# A nanobody against a DUF2218 domain-containing protein

## The starting design

The starting design was a nanobody (VHH) that lay across a helix and the following loop of its target, a DUF2218 domain-containing protein from Gammaproteobacteria. All structures and binding effects described here were predicted by computation, and none was measured.

Target sequence: MTLSATAHVVTATPARYINRLCKHFAHRVPVSHDEQQGRIEFDLGLGLLRAEGDGLTLAVESATPEGLERLKEIVGSHFVRVAWQEELDLEWSA

Starting nanobody sequence: DVQLQASGGGSVQAGGSLRLSCVASQNLSILTPMGWYRQVPGSQRERVALIMGDRTDYAGSVEGRFTISRDNAKNSIYLQMNNLKPEDSAVYYCRAKTARTYWGQGTQVTVSS

The two are predicted to dock like this:
């Protein structure tokens, strides 16, 4: 029914990325966030951000495989732009 | 998938200059982070220069000598390398980051004393 994918990145500043990414999308879609988590309500589904462990977990959910791939691209590409100076690679679980 | 083609390497005397080019196989947003890395055998690949939009970032060892630039019309980034030193000898790789990371094949730079 609902498809999901997650990626985890090691970072000392997960709250900073949650804030920057959520503020970017808040101009277009409903968003709620604090220093520990973020929720972005896209037309295609859901983007979730959570400070946990040694960094940040990004998750996306959609009802269709096409929607899921679009959300990985939307959330992933904007995250790597915000974190452009970091030496990290996104690896999505699904 | 994005393919990256790096070129422009070669042999040069210390103090000389070279310009590297990297062409992407498709249009990328100017906000797509791109950059140059280099590697000598037996060592880890090290960052040289990054570009995203109008922002740039350089490794300390090359700052003031190397300049990264982007030509969006040609889907290309460049690395202008001036005042080259033997320590700059390496294989140079370009990289682009979308939701995935893409690497080009390297181009060899050899600086002789």
């Amino acid at each position: 029914m609902t498809l999901s994918a997650t990626a985890h990145v090691v970072t000392a500043t997960p709250a900073r990325y949650i804030n920057r990414l959520c503020k970017h999308f808040a101009h277009r879609v409903p968003v709620s966030h604090d220093e520990q988590q973020g929720r972005i309500e896209f037309d295609l589904g859901l983007g979730l951000l959570r400070a946990e462990g040694d960094g940040l977990t990004l998750a996306v959910e959609s009802a269709t495989p096409e929607g899921l791939e679009r959300l990985k691209e939307i959330v992933g590409s904007h995250f790597v732009r915000v974190a452009w100076q970091e030496e990290l690679d996104l690896e999505w679980s699904a | 998938d994005v393919q990256l083609q790096a070129s422009g390497g070669g042999s040069v005397q210390a103090g000389g200059s070279l310009r590297l080019s990297c062409v992407a196989s498709q249009n990328l947003s100017i906000l797509t982070p791109m950059g140059w890395y280099r590697q000598v055998p037996g060592s880890q690949r090290e960052r040289v220069a990054l570009i995203m939009g109008d922002r740039t970032d350089y490794a300390g060892s090359v700052e003031g000598r190397f300049t990264i630039s982007r030509d969006n019309a040609k889907n290309s980034i460049y690395l202008q390398m001036n005042n080259l030193k033997p320590e700059d000898s390496a294989v140079y790789y370009c990289r682009a980051k979308t939701a995935r990371t893409y690497w080009g094949q390297g181009t060899q730079v050899t600086v002789s004393s």

Residues are numbered sequentially along each chain, without an antibody numbering scheme. The target's helical residues E69, K72, E73, G76, S77, V80 and R81 formed one part of the site, and its loop from W84 to W92 formed the other.

The binder gathered P33 of CDR1 and L50, M52, R55 and D57 of CDR2 around the target's W84, while L31, P33 and M52 leaned on R81. Framework residues Y37 and R47 joined R95 of CDR3 in polar contacts with the target's E87. Elsewhere in CDR3, K97 reached the target's V80 and L88, A99 rested against E73 and G76, and T101 hydrogen-bonded to D89.

Each mutant carried substitutions in the binder and was compared with the incumbent, the best design up to that point.

## CDR3 and its neighbors along the target helix

K97L+T98S was computed to be unfavorable. The lysine at 97 had lain against the target's V80 and hydrogen-bonded to the L88 backbone, whereas leucine only grazed V80 and E87. S98 gained a hydrogen bond to the target's E73, but the binder's R95 lost its salt bridge with E87. Those losses may have outweighed the gain, and the starting design remained the incumbent.

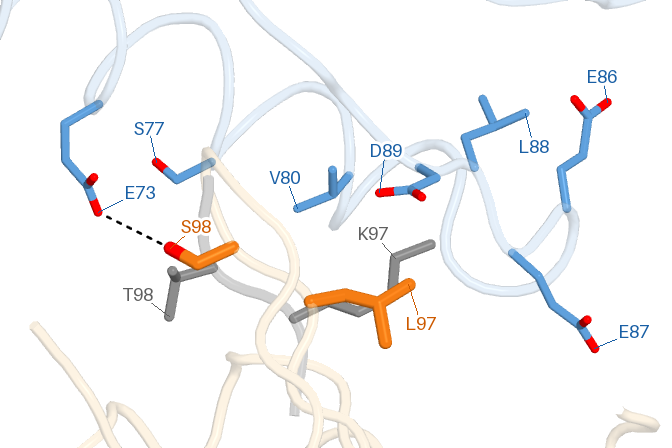
K97L+T98S near the target's E73, V80, E87 and L88, with old side chains in gray, new ones in orange and target residues in blue. Here and below, any dashes link polar atoms that lie close in one sampled model; the text counts only contacts that most of the models share.

L50Q+A99Y was computed to be favorable and became the incumbent. In CDR2, glutamine kept the leucine's contact with the target's W84 and added a hydrogen bond to its backbone. In CDR3, tyrosine extended the alanine's small footprint on E73 and G76 to include K72 and E69, with a hydrogen bond to E69. A glycine leaves room on a helix surface, which plausibly suited a flat ring, although either substitution could have supplied the gain.

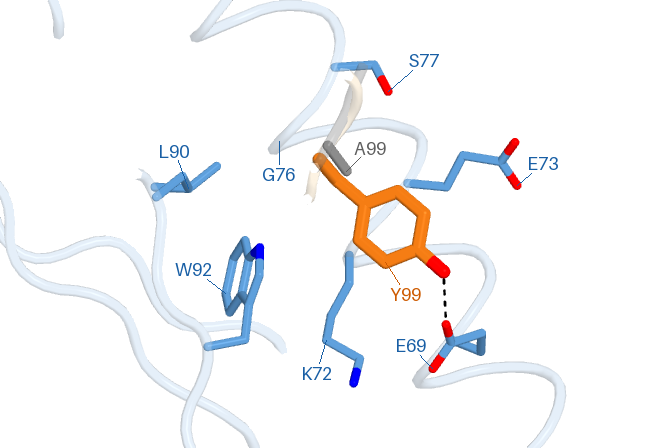
A99Y beside the target's E69, K72, E73 and G76.

For S29K+Y99N, the computed effect was unfavorable. Asparagine still touched the target's K72, E73 and G76 but no longer reached E69. In CDR1, a serine that had only brushed the target's R81 became a lysine, placing two positive charges close together. Both the lost reach and the repulsion were plausible costs.

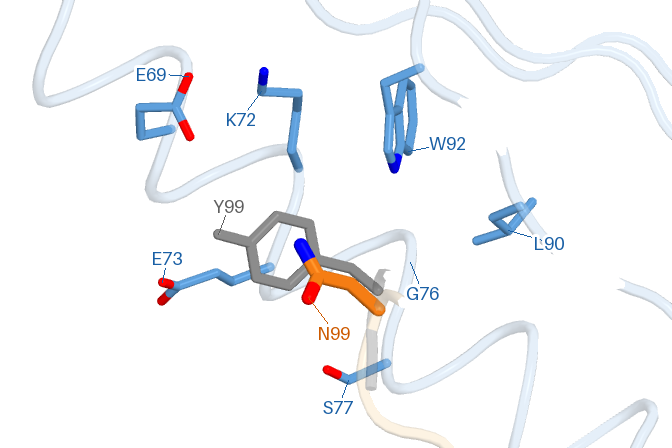
Y99N alongside the target's E69, K72, E73 and G76.

Y99Q+R100Q was also computed to be unfavorable. Q99 gave up the target's E69 and E73 and turned toward the loop, hydrogen-bonding to W92 and to the backbones of K72 and L90. Position 100 lost its faint contact with L90. The binder's P33 shifted from R81 to V80, and K97 gained a salt bridge with D89. The new polar contacts apparently did not make up for the tyrosine's coverage of the helix.

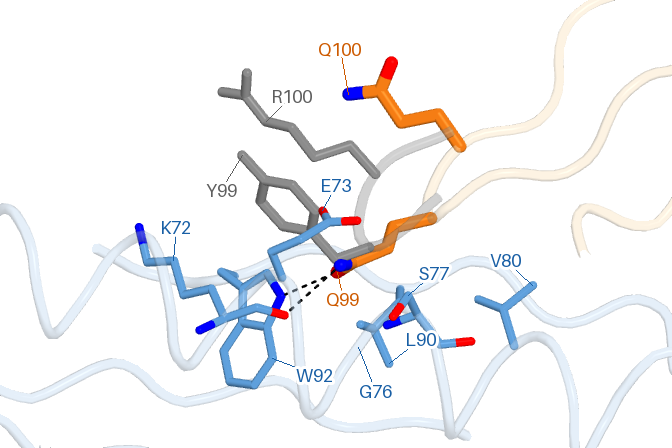
Y99Q+R100Q near the target's K72, G76, L90 and W92.

M52Q+Y99F was computed to be strongly unfavorable. The mutant could not be placed reliably on the target, so its contacts could not be read. It had exchanged the methionine lying against the target's R81 and W84 for a polar amide and removed the tyrosine hydroxyl, the likely partner of E69. Either change could have mattered.

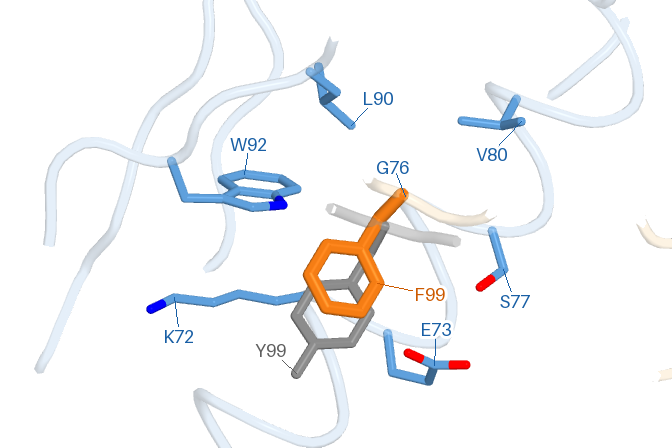
Y99F with the target's K72, E73, G76 and W92.

## The surface around R81 and W84

L31Q+Q50I was computed to be about neutral, so the L50Q+A99Y design stayed in place. Glutamine at 31 lay against the target's R81 as leucine had. Isoleucine at 50 kept contact with W84 but could not make the hydrogen bond to its backbone. That bond therefore looked dispensable, which pointed to A99Y as the likelier source of the earlier gain.

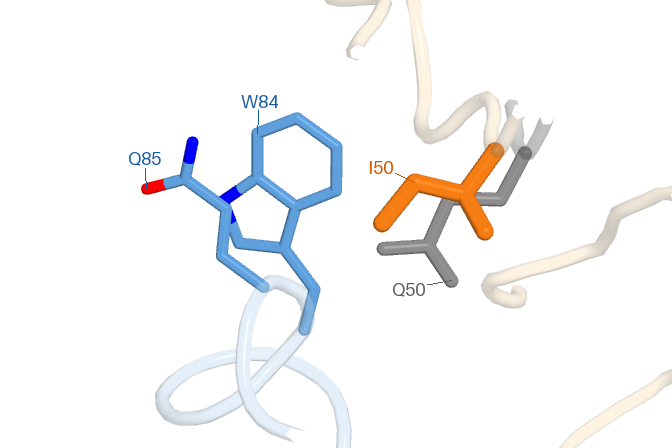
Q50I next to the target's W84 and Q85.

The computed effect of R55K+R100H was likewise negligible. Lysine took over the arginine's contact with the target's W84, and both offer a long, positively charged chain that can lie along an aromatic ring. Histidine at 100 stayed peripheral, just skimming the target's E69 and L90.

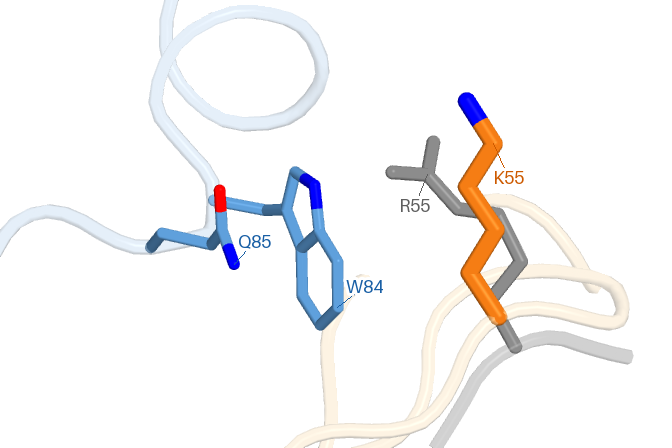
R55K next to the target's W84 and Q85.

M52K+Y99S was computed to be highly unfavorable, and no dependable binding geometry emerged. In the incumbent's arrangement, K52 would have brought a positive charge up against the target's R81, and S99 would have been too short to cover the helix as tyrosine did. With both positions changed again, their contributions could not be separated.

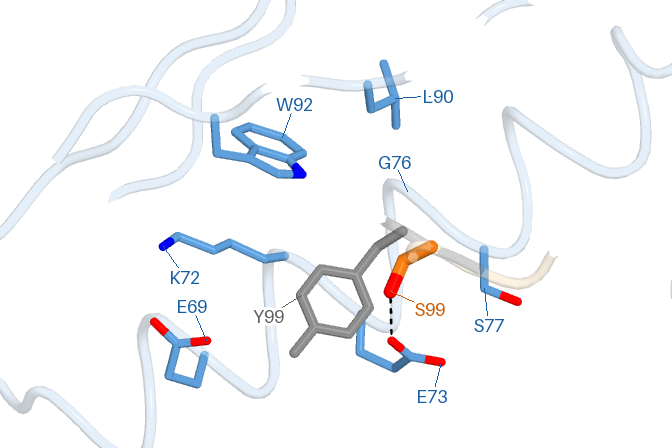
Y99S with the target's E69, K72, E73 and G76.

L31Y+R95Y made no appreciable computed difference. Tyrosine at 31 maintained the contact with the target's R81. Tyrosine at 95 lost the salt bridge to E87 and found no lasting partner, and the binder's Y37 stopped nestling against E87. Unless Y31 compensated, the salt bridge from position 95 contributed little, which weakened it as an explanation for the K97L+T98S result.

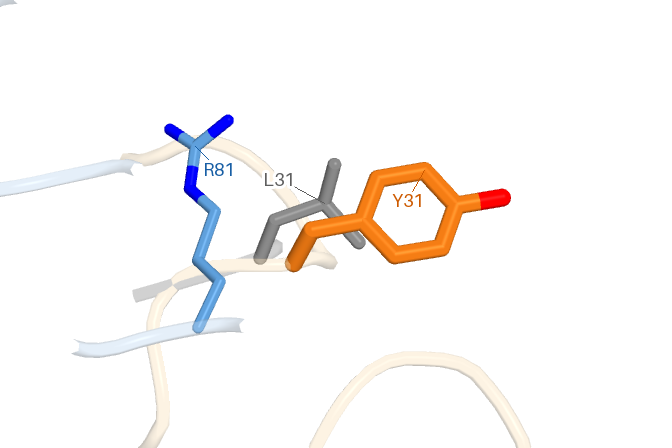
L31Y against the target's R81.

L31M+T56V was computed to be essentially neutral. Methionine was another side chain able to rest on the target's R81, and valine at 56 in CDR2 remained at the very edge of W84, like the threonine before it. The binder's R100 came near the like-charged K72 of the target without an evident net cost.

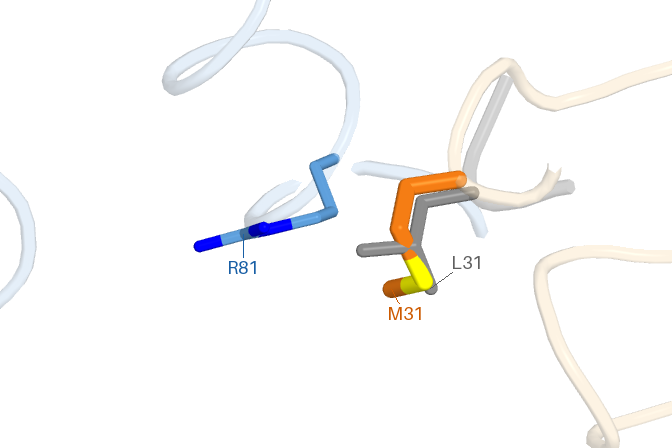
L31M against the target's R81.

With S29D+L31H, the computed outcome was again unchanged. D29 formed a salt bridge with the target's R81, and H31 preserved the leucine's contact with the same residue. An ion pair at the edge of an interface competes with water, which may explain why complementary charge brought no clear benefit.

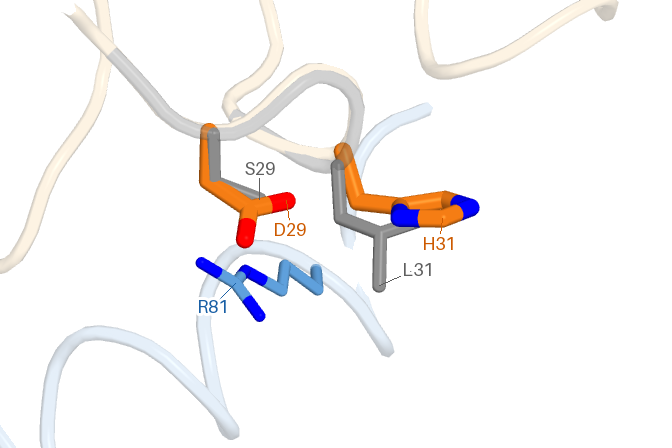
S29D+L31H around the target's R81.

## CDR1 and CDR2 with the rest of the helix face

S29G+Y99Q was computed to be unfavorable. Glycine removed only a marginal contact with the target's R81. Q99 again left E69 and E73 for L90 and W92, accompanied by the same shift of the binder's P33 and the same salt bridge from K97 to D89. Seeing this pattern with two different partner substitutions made the loss of tyrosine the probable cause.

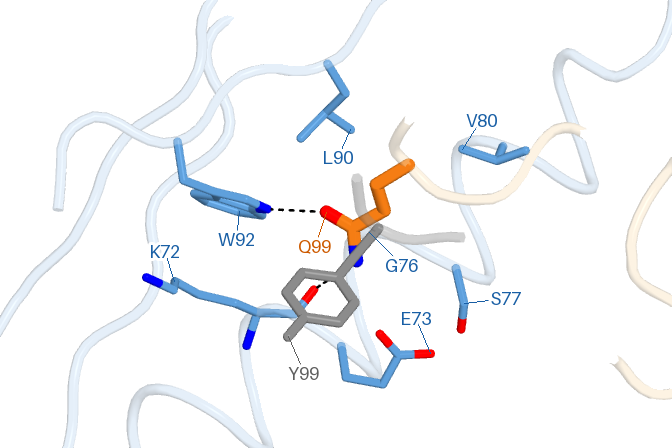
Y99Q among the target's K72, G76, L90 and W92.

M52I+T56V was computed to be severely unfavorable, leaving the mutant without a trustworthy placement. T56V had been tolerated alongside L31M, and Y99 was intact here, so suspicion fell on position 52. Even a hydrophobic replacement did not suffice. Together with the glutamine and lysine results, this suggested that the space by the target's R81 and W84 suited a flexible, unbranched, nonpolar chain.

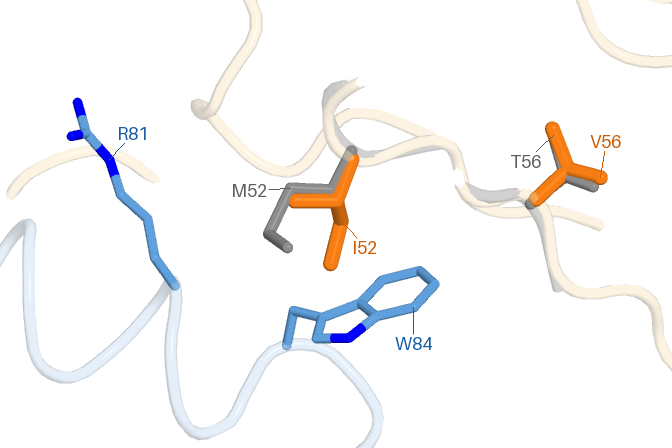
M52I+T56V near the target's R81 and W84, with the mutant laid onto the earlier design's pose.

P33L+Q50V proved unfavorable in the computation. Both new side chains touched the target's W84, but position 33 lost R81 and position 50 lost its backbone hydrogen bond. The binder's K97 gained a salt bridge with D89, while R100 approached the positive K72. Since isoleucine had been tolerated at 50 without that hydrogen bond, valine's shorter reach or the loss of proline's constraint on CDR1 seemed the better explanation.

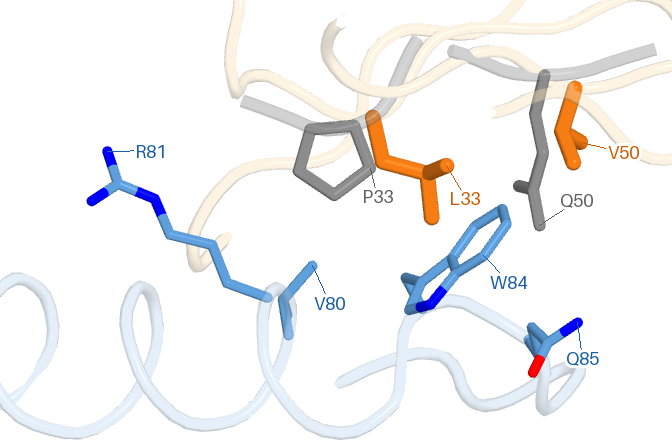
P33L+Q50V near the target's V80, R81 and W84.

## The target loop from W84 to L90

G53N+K97L was computed to be favorable and replaced the incumbent. Position 53 in CDR2 had no persistent target contact before or after. This time L97 settled against the target's V80 and L88, a nonpolar pair well suited to leucine. The binder's R95 took over the hydrogen bond to the L88 backbone, and T101 formed hydrogen bonds with the L90 backbone, although Y37 lost E87 and P33 lost R81.

K97L had earlier appeared in an unfavorable mutant, with T98S and without Q50 or Y99. Its value therefore seemed to depend on its surroundings, and an indirect contribution from N53 could not be excluded.

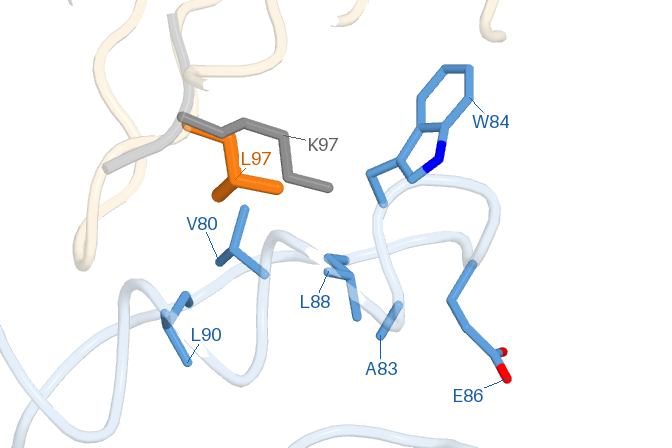
K97L near the target's V80, W84, L88 and L90.

Q50M+R95K was computed to be strongly favorable and became the incumbent in turn. Methionine lay against the target's W84 without the glutamine's hydrogen bond, and lysine kept the arginine's bond to the L88 backbone. In the binder framework, R47 picked up the W84 backbone and Y37 regained its hydrogen bond and close contact with E87. A pliable nonpolar chain at 50 and a slimmer cation at 95 may have let the framework seat more closely, though neither was tested alone.

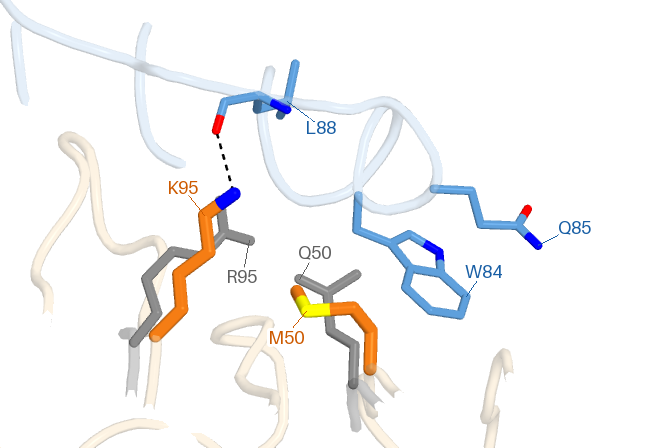
Q50M+R95K near the target's W84, Q85 and L88.

## The final design

The best design overall carried L50M+G53N+R95K+K97L+A99Y relative to the start. It was computed to be far more favorable than the starting nanobody, and its interface was predicted with confidence.

Final nanobody sequence: DVQLQASGGGSVQAGGSLRLSCVASQNLSILTPMGWYRQVPGSQRERVAMIMNDRTDYAGSVEGRFTISRDNAKNSIYLQMNNLKPEDSAVYYCKALTYRTYWGQGTQVTVSS

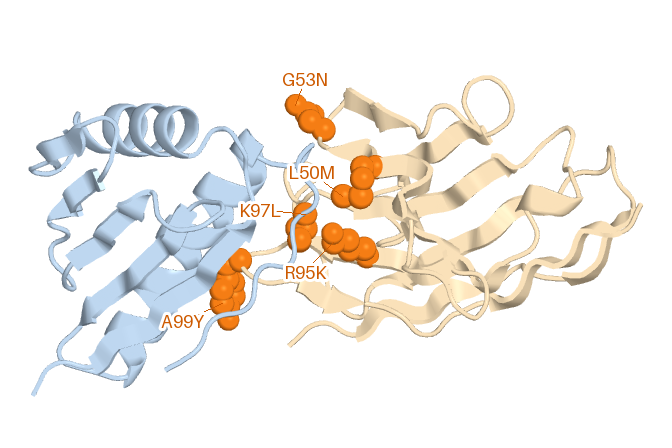
The whole final complex, with the target in pale blue, the binder in pale orange and the side chains that differ from the start as orange spheres.

## What this target wants from a binder

The predictions favored a largely nonpolar cradle for the target's W84, built from the binder's P33, M50 and M52 and flanked by R55 and D57. Along the helix they favored tyrosine at 99, covering G76 and reaching E69. Leucine at 97 suited the target's V80 and L88 in the later designs.

On the target loop, the favored arrangement relied heavily on backbone hydrogen bonds: from the binder's R47 to W84, Q85 and E86, from K95 to L88, and from T101 to L90. The binder's Y37 and R47 supplied a hydroxyl and a positive charge for E87. Position 31 accepted varied side chains, and conservative or peripheral changes at 55, 56 and 100 had little predicted effect.

The predictions argued most strongly against replacing M52, and also against smaller polar residues at 99. With less certainty, they disfavored replacing P33 or placing a positive charge beside the target's R81. Extra salt bridges to R81 or D89 did not coincide with better predicted binding, so a close fit around W84, the helix face and the loop backbone appeared to matter more than added charge pairs.